Nanobody design against a DUF6894 domain-containing protein

Target sequence: MSRYFFDLRDESGSLQEDPEGQEFPDLASAEENAMASAKEILAEELLHGKPLRTGLAFEIFDENRNLVLRFPFALAAEKAGAPP

Starting nanobody, numbered sequentially along the chain: QVQLVESGGGSAQPGGSLRLSCAVSGSSFIFLLVGWFRQAPGKQRELVARIFPTDGDTNYADSVKGRFTISRDNGWNTVYLQSNSLKPEDSAVYYCNVDAYDLRGGRDYDYWGQGTQVTVSS

Folding the sequences together gives this model.
Amino acid sequence: MSRYFFDLRDESGSLQEDPEGQEFPDLASAEENAMASAKEILAEELLHGKPLRTGLAFEIFDENRNLVLRFPFALAAEKAGAPP
Amino acid sequence: QVQLVESGGGSAQPGGSLRLSCAVSGSSFIFLLVGWFRQAPGKQRELVARIFPTDGDTNYADSVKGRFTISRDNGWNTVYLQSNSLKPEDSAVYYCNVDAYDLRGGRDYDYWGQGTQVTVSS
């Protein structure tokens, strides 16, 4: 189990930091959580009348504040808002 | 959990200004919508201003456009409502509101502050 921190970076460069983080067995599990969370966030923004924001990204850090993964929301957007 | 505490309310003269503040505290949440609502006695709560933290886009009620400005600090620790050219019709309890996504539970939550009174003399 390792602790990962999911900071949200918007298109303007503003950051919402994740001060607590979450424990996952490995980085692949943290990435699956990033995909699920990105889909939920994009869906919620659509419910508020906003178009899909593909310029958002999670910046995922370890306990030493090393950036271990950047997860662009564009990866989630094709499945959240696109017809089959 | 997210906690919201409003401040900066009080009395003003017509044409005056007040700056409302909303202190936001919490952990492991992504803020999706931040706004100010107001409620006068005997009326429904109404949207005053809101901001989408993910792109900075803002919306204002027609009754306050050009007079009120929503803003925030860089860390989203405080959200502001700069209320200029105040009118007696602006008298109400003002509420801070946040729609936040819980990274840990995968759920959206709707949080409200306790309110701060704004009174504009006639």
């Amino acid at each position: 189990m390792s602790r990962y921190f999911f900071d949200l970076r918007d298109e303007s460069g503003s950051l919402q930091e994740d001060p607590e983080g979450q424990e996952f067995p490995d980085l692949a599990s943290a990435e699956e959580n990033a995909m699920a969370s990105a889909k939920e966030i994009l869906a919620e923004e659509l419910l508020h009348g906003k178009p899909l924001r593909t310029g958002l990204a999670f910046e995922i850090f370890d306990e030493n504040r090393n950036l271990v993964l950047r997860f662009p929301f564009a990866l989630a957007a094709e499945k959240a808002g696109a017809p089959p | 959990q997210v906690q919201l505490v409003e401040s900066g309310g009080g009395s003003a003269q017509p044409g005056g200004s007040l700056r409302l503040s909303c202190a936001v505290s919490g952990s492991s949440f992504i803020f999706l919508l931040v706004g100010w609502f107001r409620q006068a006695p005997g009326k429904q709560r109404e949207l005053v201003a809101r901001i989408f933290p993910t792109d900075g886009d803002t919306n204002y009620a027609d009754s306050v456009k050009g007079r009120f400005t929503i803003s925030r600090d860089n860390g989203w620790n405080t959200v502001y409502l700069q209320s200029n050219s105040l009118k007696p019709e602006d008298s109400a309890v003002y509420y801070c509101n946040v729609d936040a996504y819980d990274l840990r539970g995968g759920r959206d939550y709707d949080y409200w502050g306790q309110g701060t009174q704004v009174t504009v003399s006639s």

All structures and outcomes here come from computed predictions of the interface, and no affinity is measured.

Round 1. The binder takes F31L in CDR1 and Y101W and L103V in CDR3. The variant's predicted engagement with the target fades sharply. Originally, F31 lies against target Q16, Y101 rests on helix residues S37, E40 and I41, and L103 reaches F6, D18 and F58. The variant has no reliable pose, so the loss cannot be traced to any one edit. The starting sequence remains the working design.

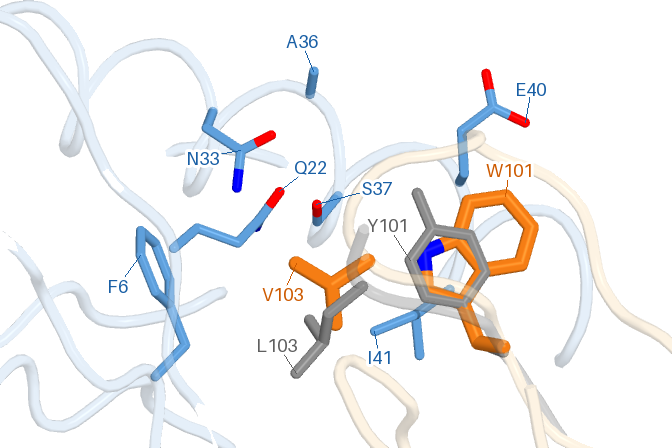
L103V and Y101W near target F6, Q22, S37, E40 and I41, with old side chains in gray, new ones in orange and target residues in blue. In every panel, a dashed line is a polar contact in that particular model; a bond that most other predictions lack is treated as absent in the text.

Round 2. Relative to the working design, F31R, P53I and G106F seem to leave predicted complex formation about unchanged. Binder R31 keeps the packing and backbone hydrogen bond to target Q16. In CDR2, I53 meets target L8, where proline only grazed D10 and Q16, and in CDR3, F106 adds contact with the target helix at N33 and A36. Binder D99 loses its hydrogen bond to target H48, which may offset these gains. The edits are not kept.

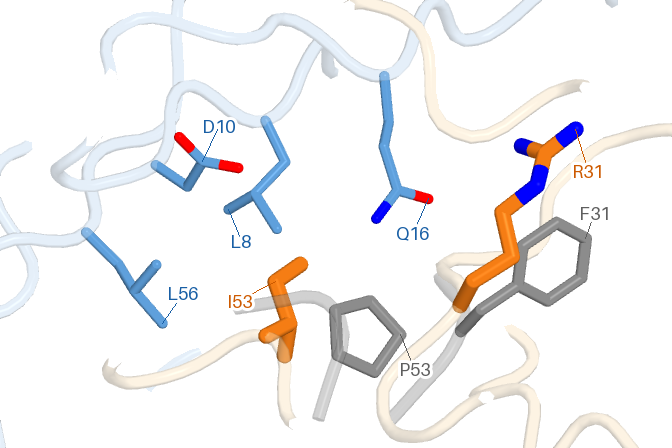
P53I and F31R with target L8, D10, Q16 and L56.

Round 3. Next come G26H, F31H and L33I in CDR1, with D108N in CDR3, a set predicted to impair binding severely. Beforehand, binder G26 has no stable contact, F31 touches target Q16, L33 leans on H48 and D108 sits beside E44. The model cannot place the variant with confidence, leaving the cause unresolved, and the working design stands.

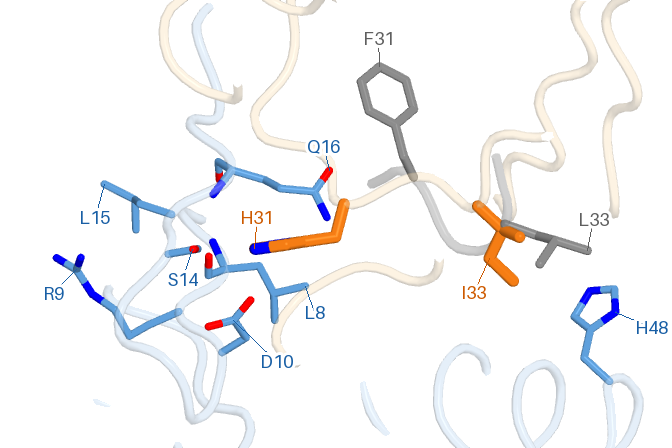
F31H and L33I laid onto the earlier design's pose, near target Q16 and H48.

Round 4. F31R, P53I and G106F return, joined by D108S. This variant's predicted engagement intensifies. Only D108S separates it from round 2, so that edit makes the difference in this background. Serine still touches target E44 but no longer holds a negative charge against it, which plausibly relieves repulsion. Binder I53 now reaches target L8 and L56, and F106 covers N33, A36 and S37. Framework R72 gains a salt bridge to target D10 and a hydrogen bond to S12, while binder D55 loses its bridge to target R53. All four edits enter the working design.

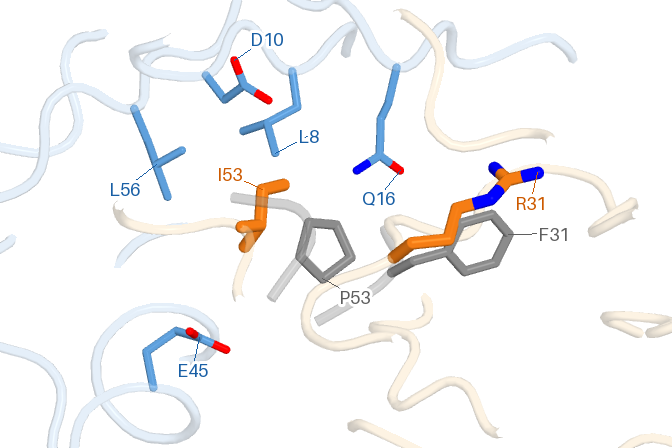
P53I and F31R with target L8, D10, Q16, E45 and L56.

Round 5. Compared with the new working design, R31P, F52M and S108Y appear to strongly disfavor the modelled complex. Binder R31 had a backbone hydrogen bond to target Q16, F52 lay against H48 and K50, and S108 touched E44. Proline lacks a backbone NH and restricts loop shape, so it could disturb the first contact, but with no dependable pose that remains a guess. The set is dropped.

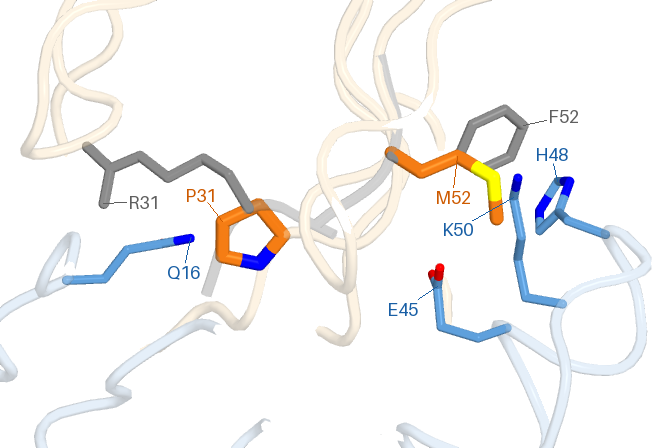
F52M and R31P laid onto the earlier design's pose, near target Q16, E45, H48 and K50.

Round 6. L33Q in CDR1 comes with L103R and G105S in CDR3, and together they are predicted to improve binding. Like leucine, binder R103 lies against target F6 and F58, but it also forms a salt bridge to D18 and hydrogen bonds to Q22 and N33. Arginine's long hydrocarbon stem and charged tip seem suited to an aromatic patch with a polar rim. Binder Q33 only brushes target H48, and S105 makes no lasting contact. This round alone cannot apportion credit, and all three edits carry forward.

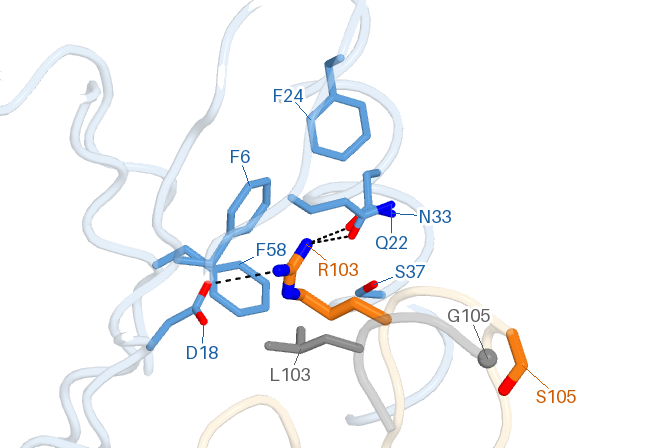
L103R and G105S with target F6, D18, Q22, N33 and F58.

Round 7. With R31M, Y101Q, R103L and R104N, modelled engagement drops steeply. The edits remove three binder arginines facing an acidic target: R31 at Q16, R103 at D18 and R104, which hydrogen-bonds to the backbone of G21. They also take away the ring that Y101 lays on the target helix. Any of these could matter, as no trustworthy pose emerges. The working design is unchanged.

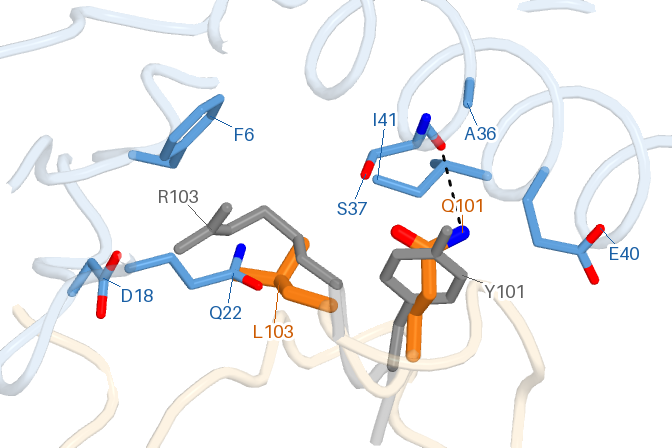
R103L and Y101Q near target F6, D18, Q22, S37, E40 and I41.

Round 8. S27K, a single edit in CDR1, seems to have little effect on predicted complex formation. Serine touches target P19, whereas lysine lies against neighboring E20 without forming a salt bridge. Binder I53 also picks up target L8 and E45. A positive charge near this acidic loop is apparently not enough by itself, and S27 stays.

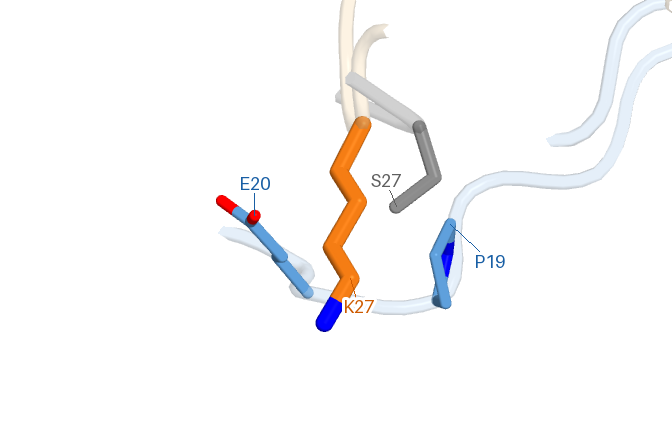
S27K beside target P19 and E20.

Round 9. R31F restores the starting residue in CDR1 and is predicted to weaken binding greatly. Both residues pack against target Q16 and hydrogen-bond to it through the backbone, so the local contacts do not explain the drop. Elsewhere, framework R72 and N74 lose hydrogen bonds to target S14, although binder D55 gains a salt bridge to K50. Arginine may help through overall charge or by seating the binder along this strand. R31 is retained.

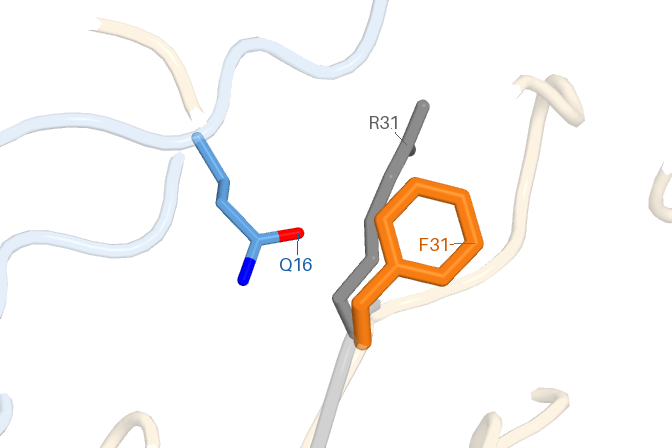
R31F beside target Q16.

Round 10. The R103Y variant's computed engagement with the target fades. Tyrosine still packs against target F6 and keeps the backbone hydrogen bond to N33. However, the salt bridge to D18 becomes a neutral hydrogen bond, and the F58 contact and side-chain hydrogen bonds to Q22 and N33 disappear. The site seems to reward arginine's charge and multiple donors over an aromatic ring, so R103 stays.

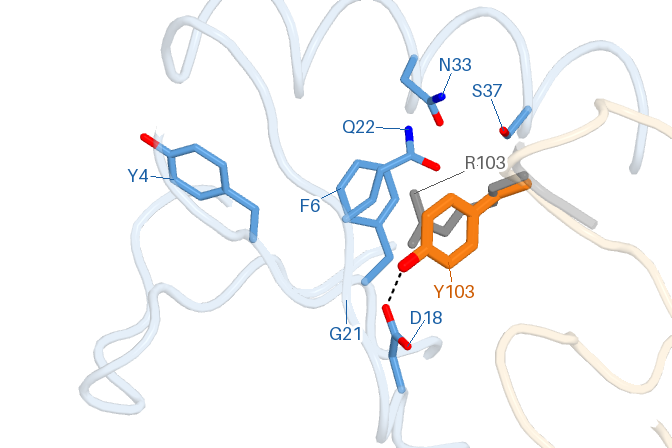
R103Y with target F6, D18, Q22 and N33.

Round 11. Relative to the working design, T54Y in CDR2 seems to disfavor the predicted complex. The binder's threonine hydrogen-bonds to target E45 and packs against E45 and R53. Tyrosine keeps that packing and extends to L56, but gives up the hydrogen bond. A short, well-placed hydroxyl is probably worth more here than extra surface, and threonine is kept.

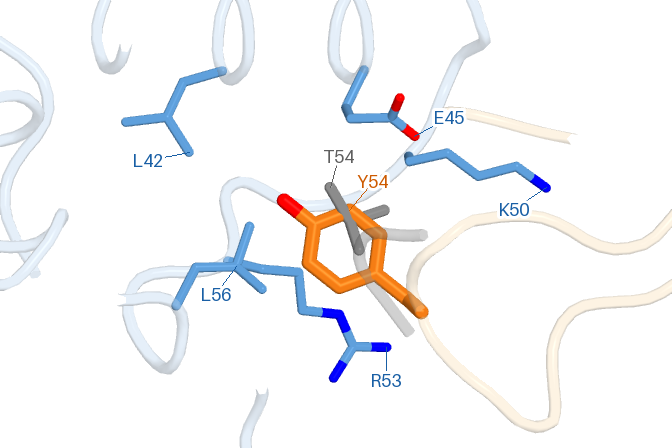
T54Y with target E45, R53 and L56.

Round 12. R103L, R104S and F106G all fall in CDR3, and in the model they impair binding. Binder L103 still reaches target F6 and F58 but has no salt bridge to D18 or hydrogen bonds to N33. S104 loses the bond to target G21, and G106 gives up the packing on N33 and A36. The loss agrees with round 10, though these edits cannot be separated. None is adopted.

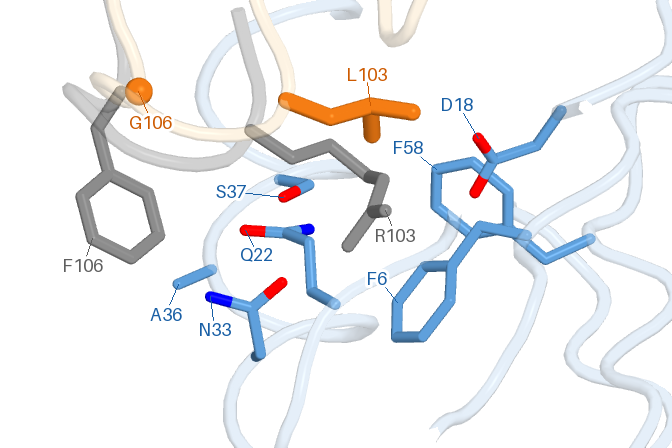
R103L and F106G with target F6, D18, N33, A36 and F58.

Round 13. With D57S in CDR2, predicted engagement grows stronger. The aspartate's salt bridge to target K50 gives way to a serine hydrogen bond. Nearby, binder Q33 gains a hydrogen bond to target E45 and I53 packs against L8 and E45, while binder T54 leaves target R53. An exposed salt bridge can be worth little, and shedding a negative charge may suit this acidic target, as in round 4. D57S joins the working design.

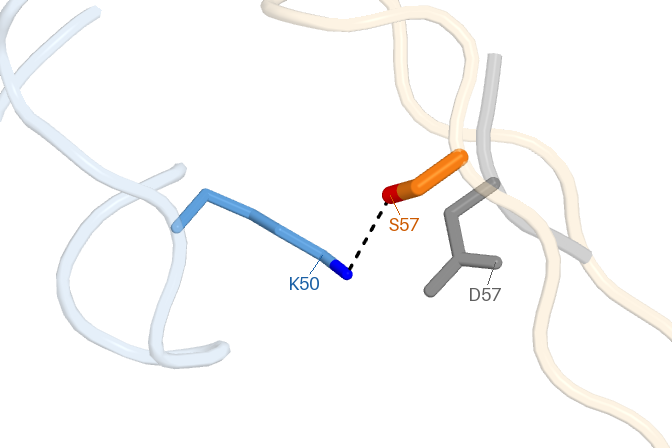
D57S beside target K50.

Round 14. Against the updated working design, R104Q in CDR3 appears to make the modelled complex less favorable. Arginine packs against target Q22, which the shorter glutamine hardly reaches. The edit also removes a positive charge near the loop carrying target D18 and E20. Either reach or charge could account for the result, and R104 remains.

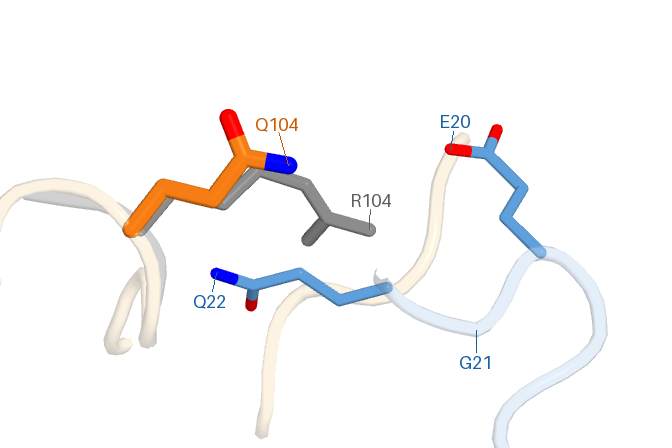
R104Q near target E20, G21 and Q22.

Round 15. The combination of R31F, I53T and R103I is expected to damage binding badly. It removes binder R31, whose side chain now also hydrogen-bonds to target Q16, shrinks I53 where it meets L8, E45 and L56, and replaces R103 at D18. No confident placement results. Rounds 9 and 10 make both arginine losses suspect, while the effect of I53T is unknown. The set is discarded.

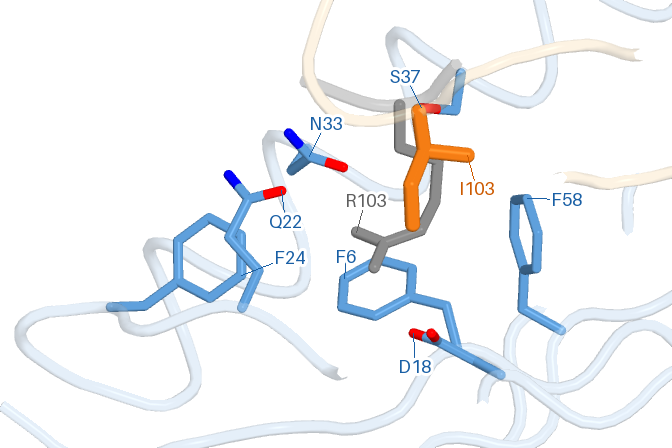
R103I with target F6, D18, Q22, N33 and F58.

Round 16. For the I30S, F106W and S108N variant, computed engagement falls sharply. In the working design, binder I30 touches target F58, F106 rests on N33 and A36, and S108 skims E44. Serine could forfeit a hydrophobic contact and tryptophan could crowd the helix, but the pose is too uncertain to support either explanation. Nothing carries forward.

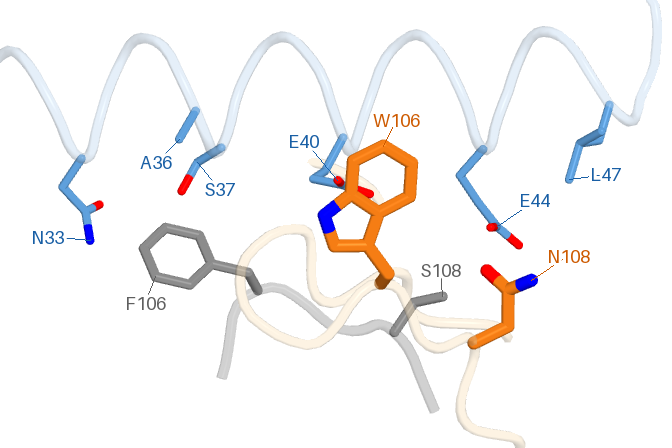
S108N and F106W laid onto the earlier design's pose, near target N33, A36, E40 and E44.

Round 17. D55H, R103S, R104Y and F106V together seem to work heavily against predicted complex formation. Binder D55 is only at the fringe of target E11, K50 and P51, whereas the other three residues form much of the CDR3 contact, spanning F6, D18, Q22, N33 and A36. Disrupting that stretch is a plausible cause, though the variant has no reliable pose to confirm it. The working design holds.

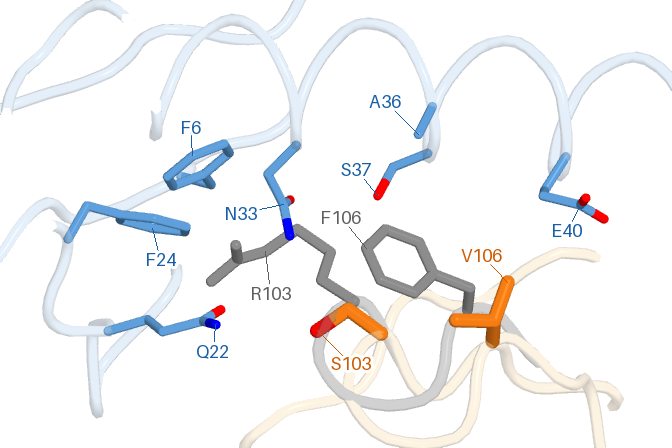
R103S and F106V laid onto the earlier design's pose, near target F6, Q22, N33 and A36.

Round 18. L32Y, R104T and F106Y are tried together and are predicted to reduce binding substantially. The local contacts change little: binder Y32 still meets target I41 and E44, T104 touches Q22, and Y106 keeps A36 while hydrogen-bonding to N33. Elsewhere, binder Q33 loses its packing on target H48 and I53 loses E45. A bulkier residue 32 may shift these neighbors, and the R104 charge is gone again, but the contacts do not fully explain so large a drop. The edits are set aside.

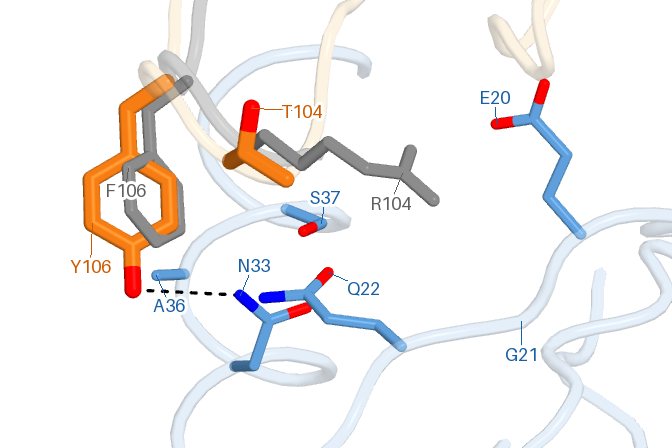
F106Y and R104T with target E20, Q22, N33 and A36.

Round 19. The variant with Q33T, F52W, F106G and S108G shows far weaker predicted engagement. Binder Q33 had hydrogen bonds to target E45 and H48, while the shorter threonine only grazes E45. W52 keeps phenylalanine's partners, E45, H48 and K50, but neither glycine holds a steady contact, and binder L32 loses target E44. The grip seems to loosen at both ends of the helix, with no single edit shown to be responsible. The set is not kept.

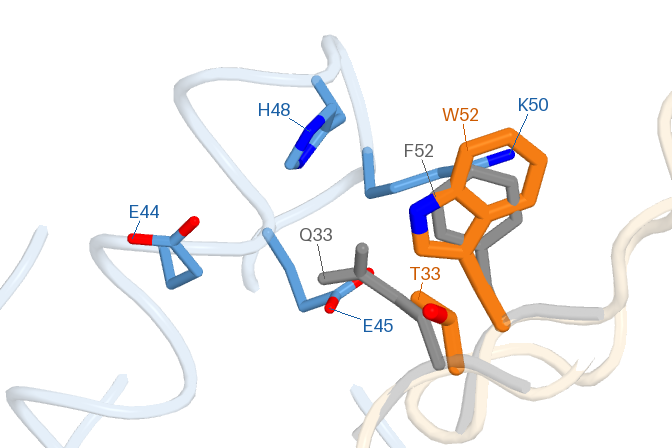
F52W and Q33T with target E44, E45, H48 and K50.

The best design is the one from round 13, carrying F31R, L33Q, P53I, D57S, L103R, G105S, G106F and D108S. It has a confidently modelled interface and is predicted to bind far better than the start.

Final sequence: QVQLVESGGGSAQPGGSLRLSCAVSGSSFIRLQVGWFRQAPGKQRELVARIFITDGSTNYADSVKGRFTISRDNGWNTVYLQSNSLKPEDSAVYYCNVDAYDRRSFRSYDYWGQGTQVTVSS

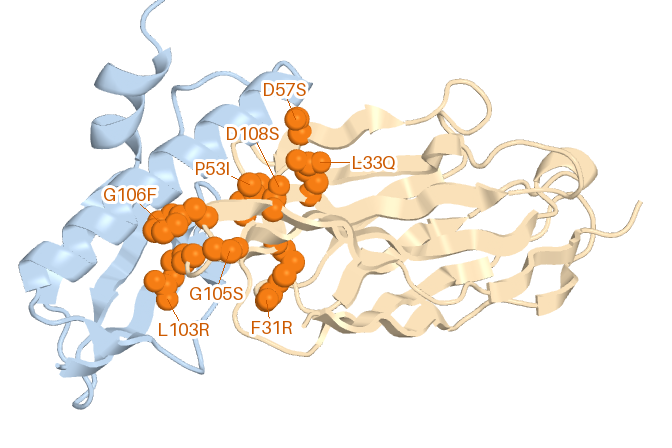
The final complex, with the target in pale blue, the binder in pale orange and side chains that differ from the start as orange spheres.

The predictions favor a binder that brings well-placed positive charge to this acidic target. Single edits support arginine at three binder positions: 103, lying on target F6 and F58 and pairing with D18; 31, at Q16; and 104, at Q22. They also favor small, neutral serines over aspartates at binder 108, beside target E44, and at 57, beside K50, along with a short hydroxyl side chain at 54 for E45.

The modelled interface also uses hydrophobic or aromatic side chains at binder L32, F52, Y101 and F106 along the target helix, I30 at F58, and I53 at L8 and L56. Binder Q33 supplies a polar link to target E45 and H48. These positions change only in combination, so their individual preferences are less certain. Framework R72, N74 and W76 contact the target segment from D10 to Q16 and are never edited.

The predictions argue against replacing arginine with phenylalanine at binder 31, tyrosine at 103 or glutamine at 104, against a bulky ring at 54, and against an acid facing target E44 from position 108. Added charge alone, as with lysine at 27, brings no clear predicted gain.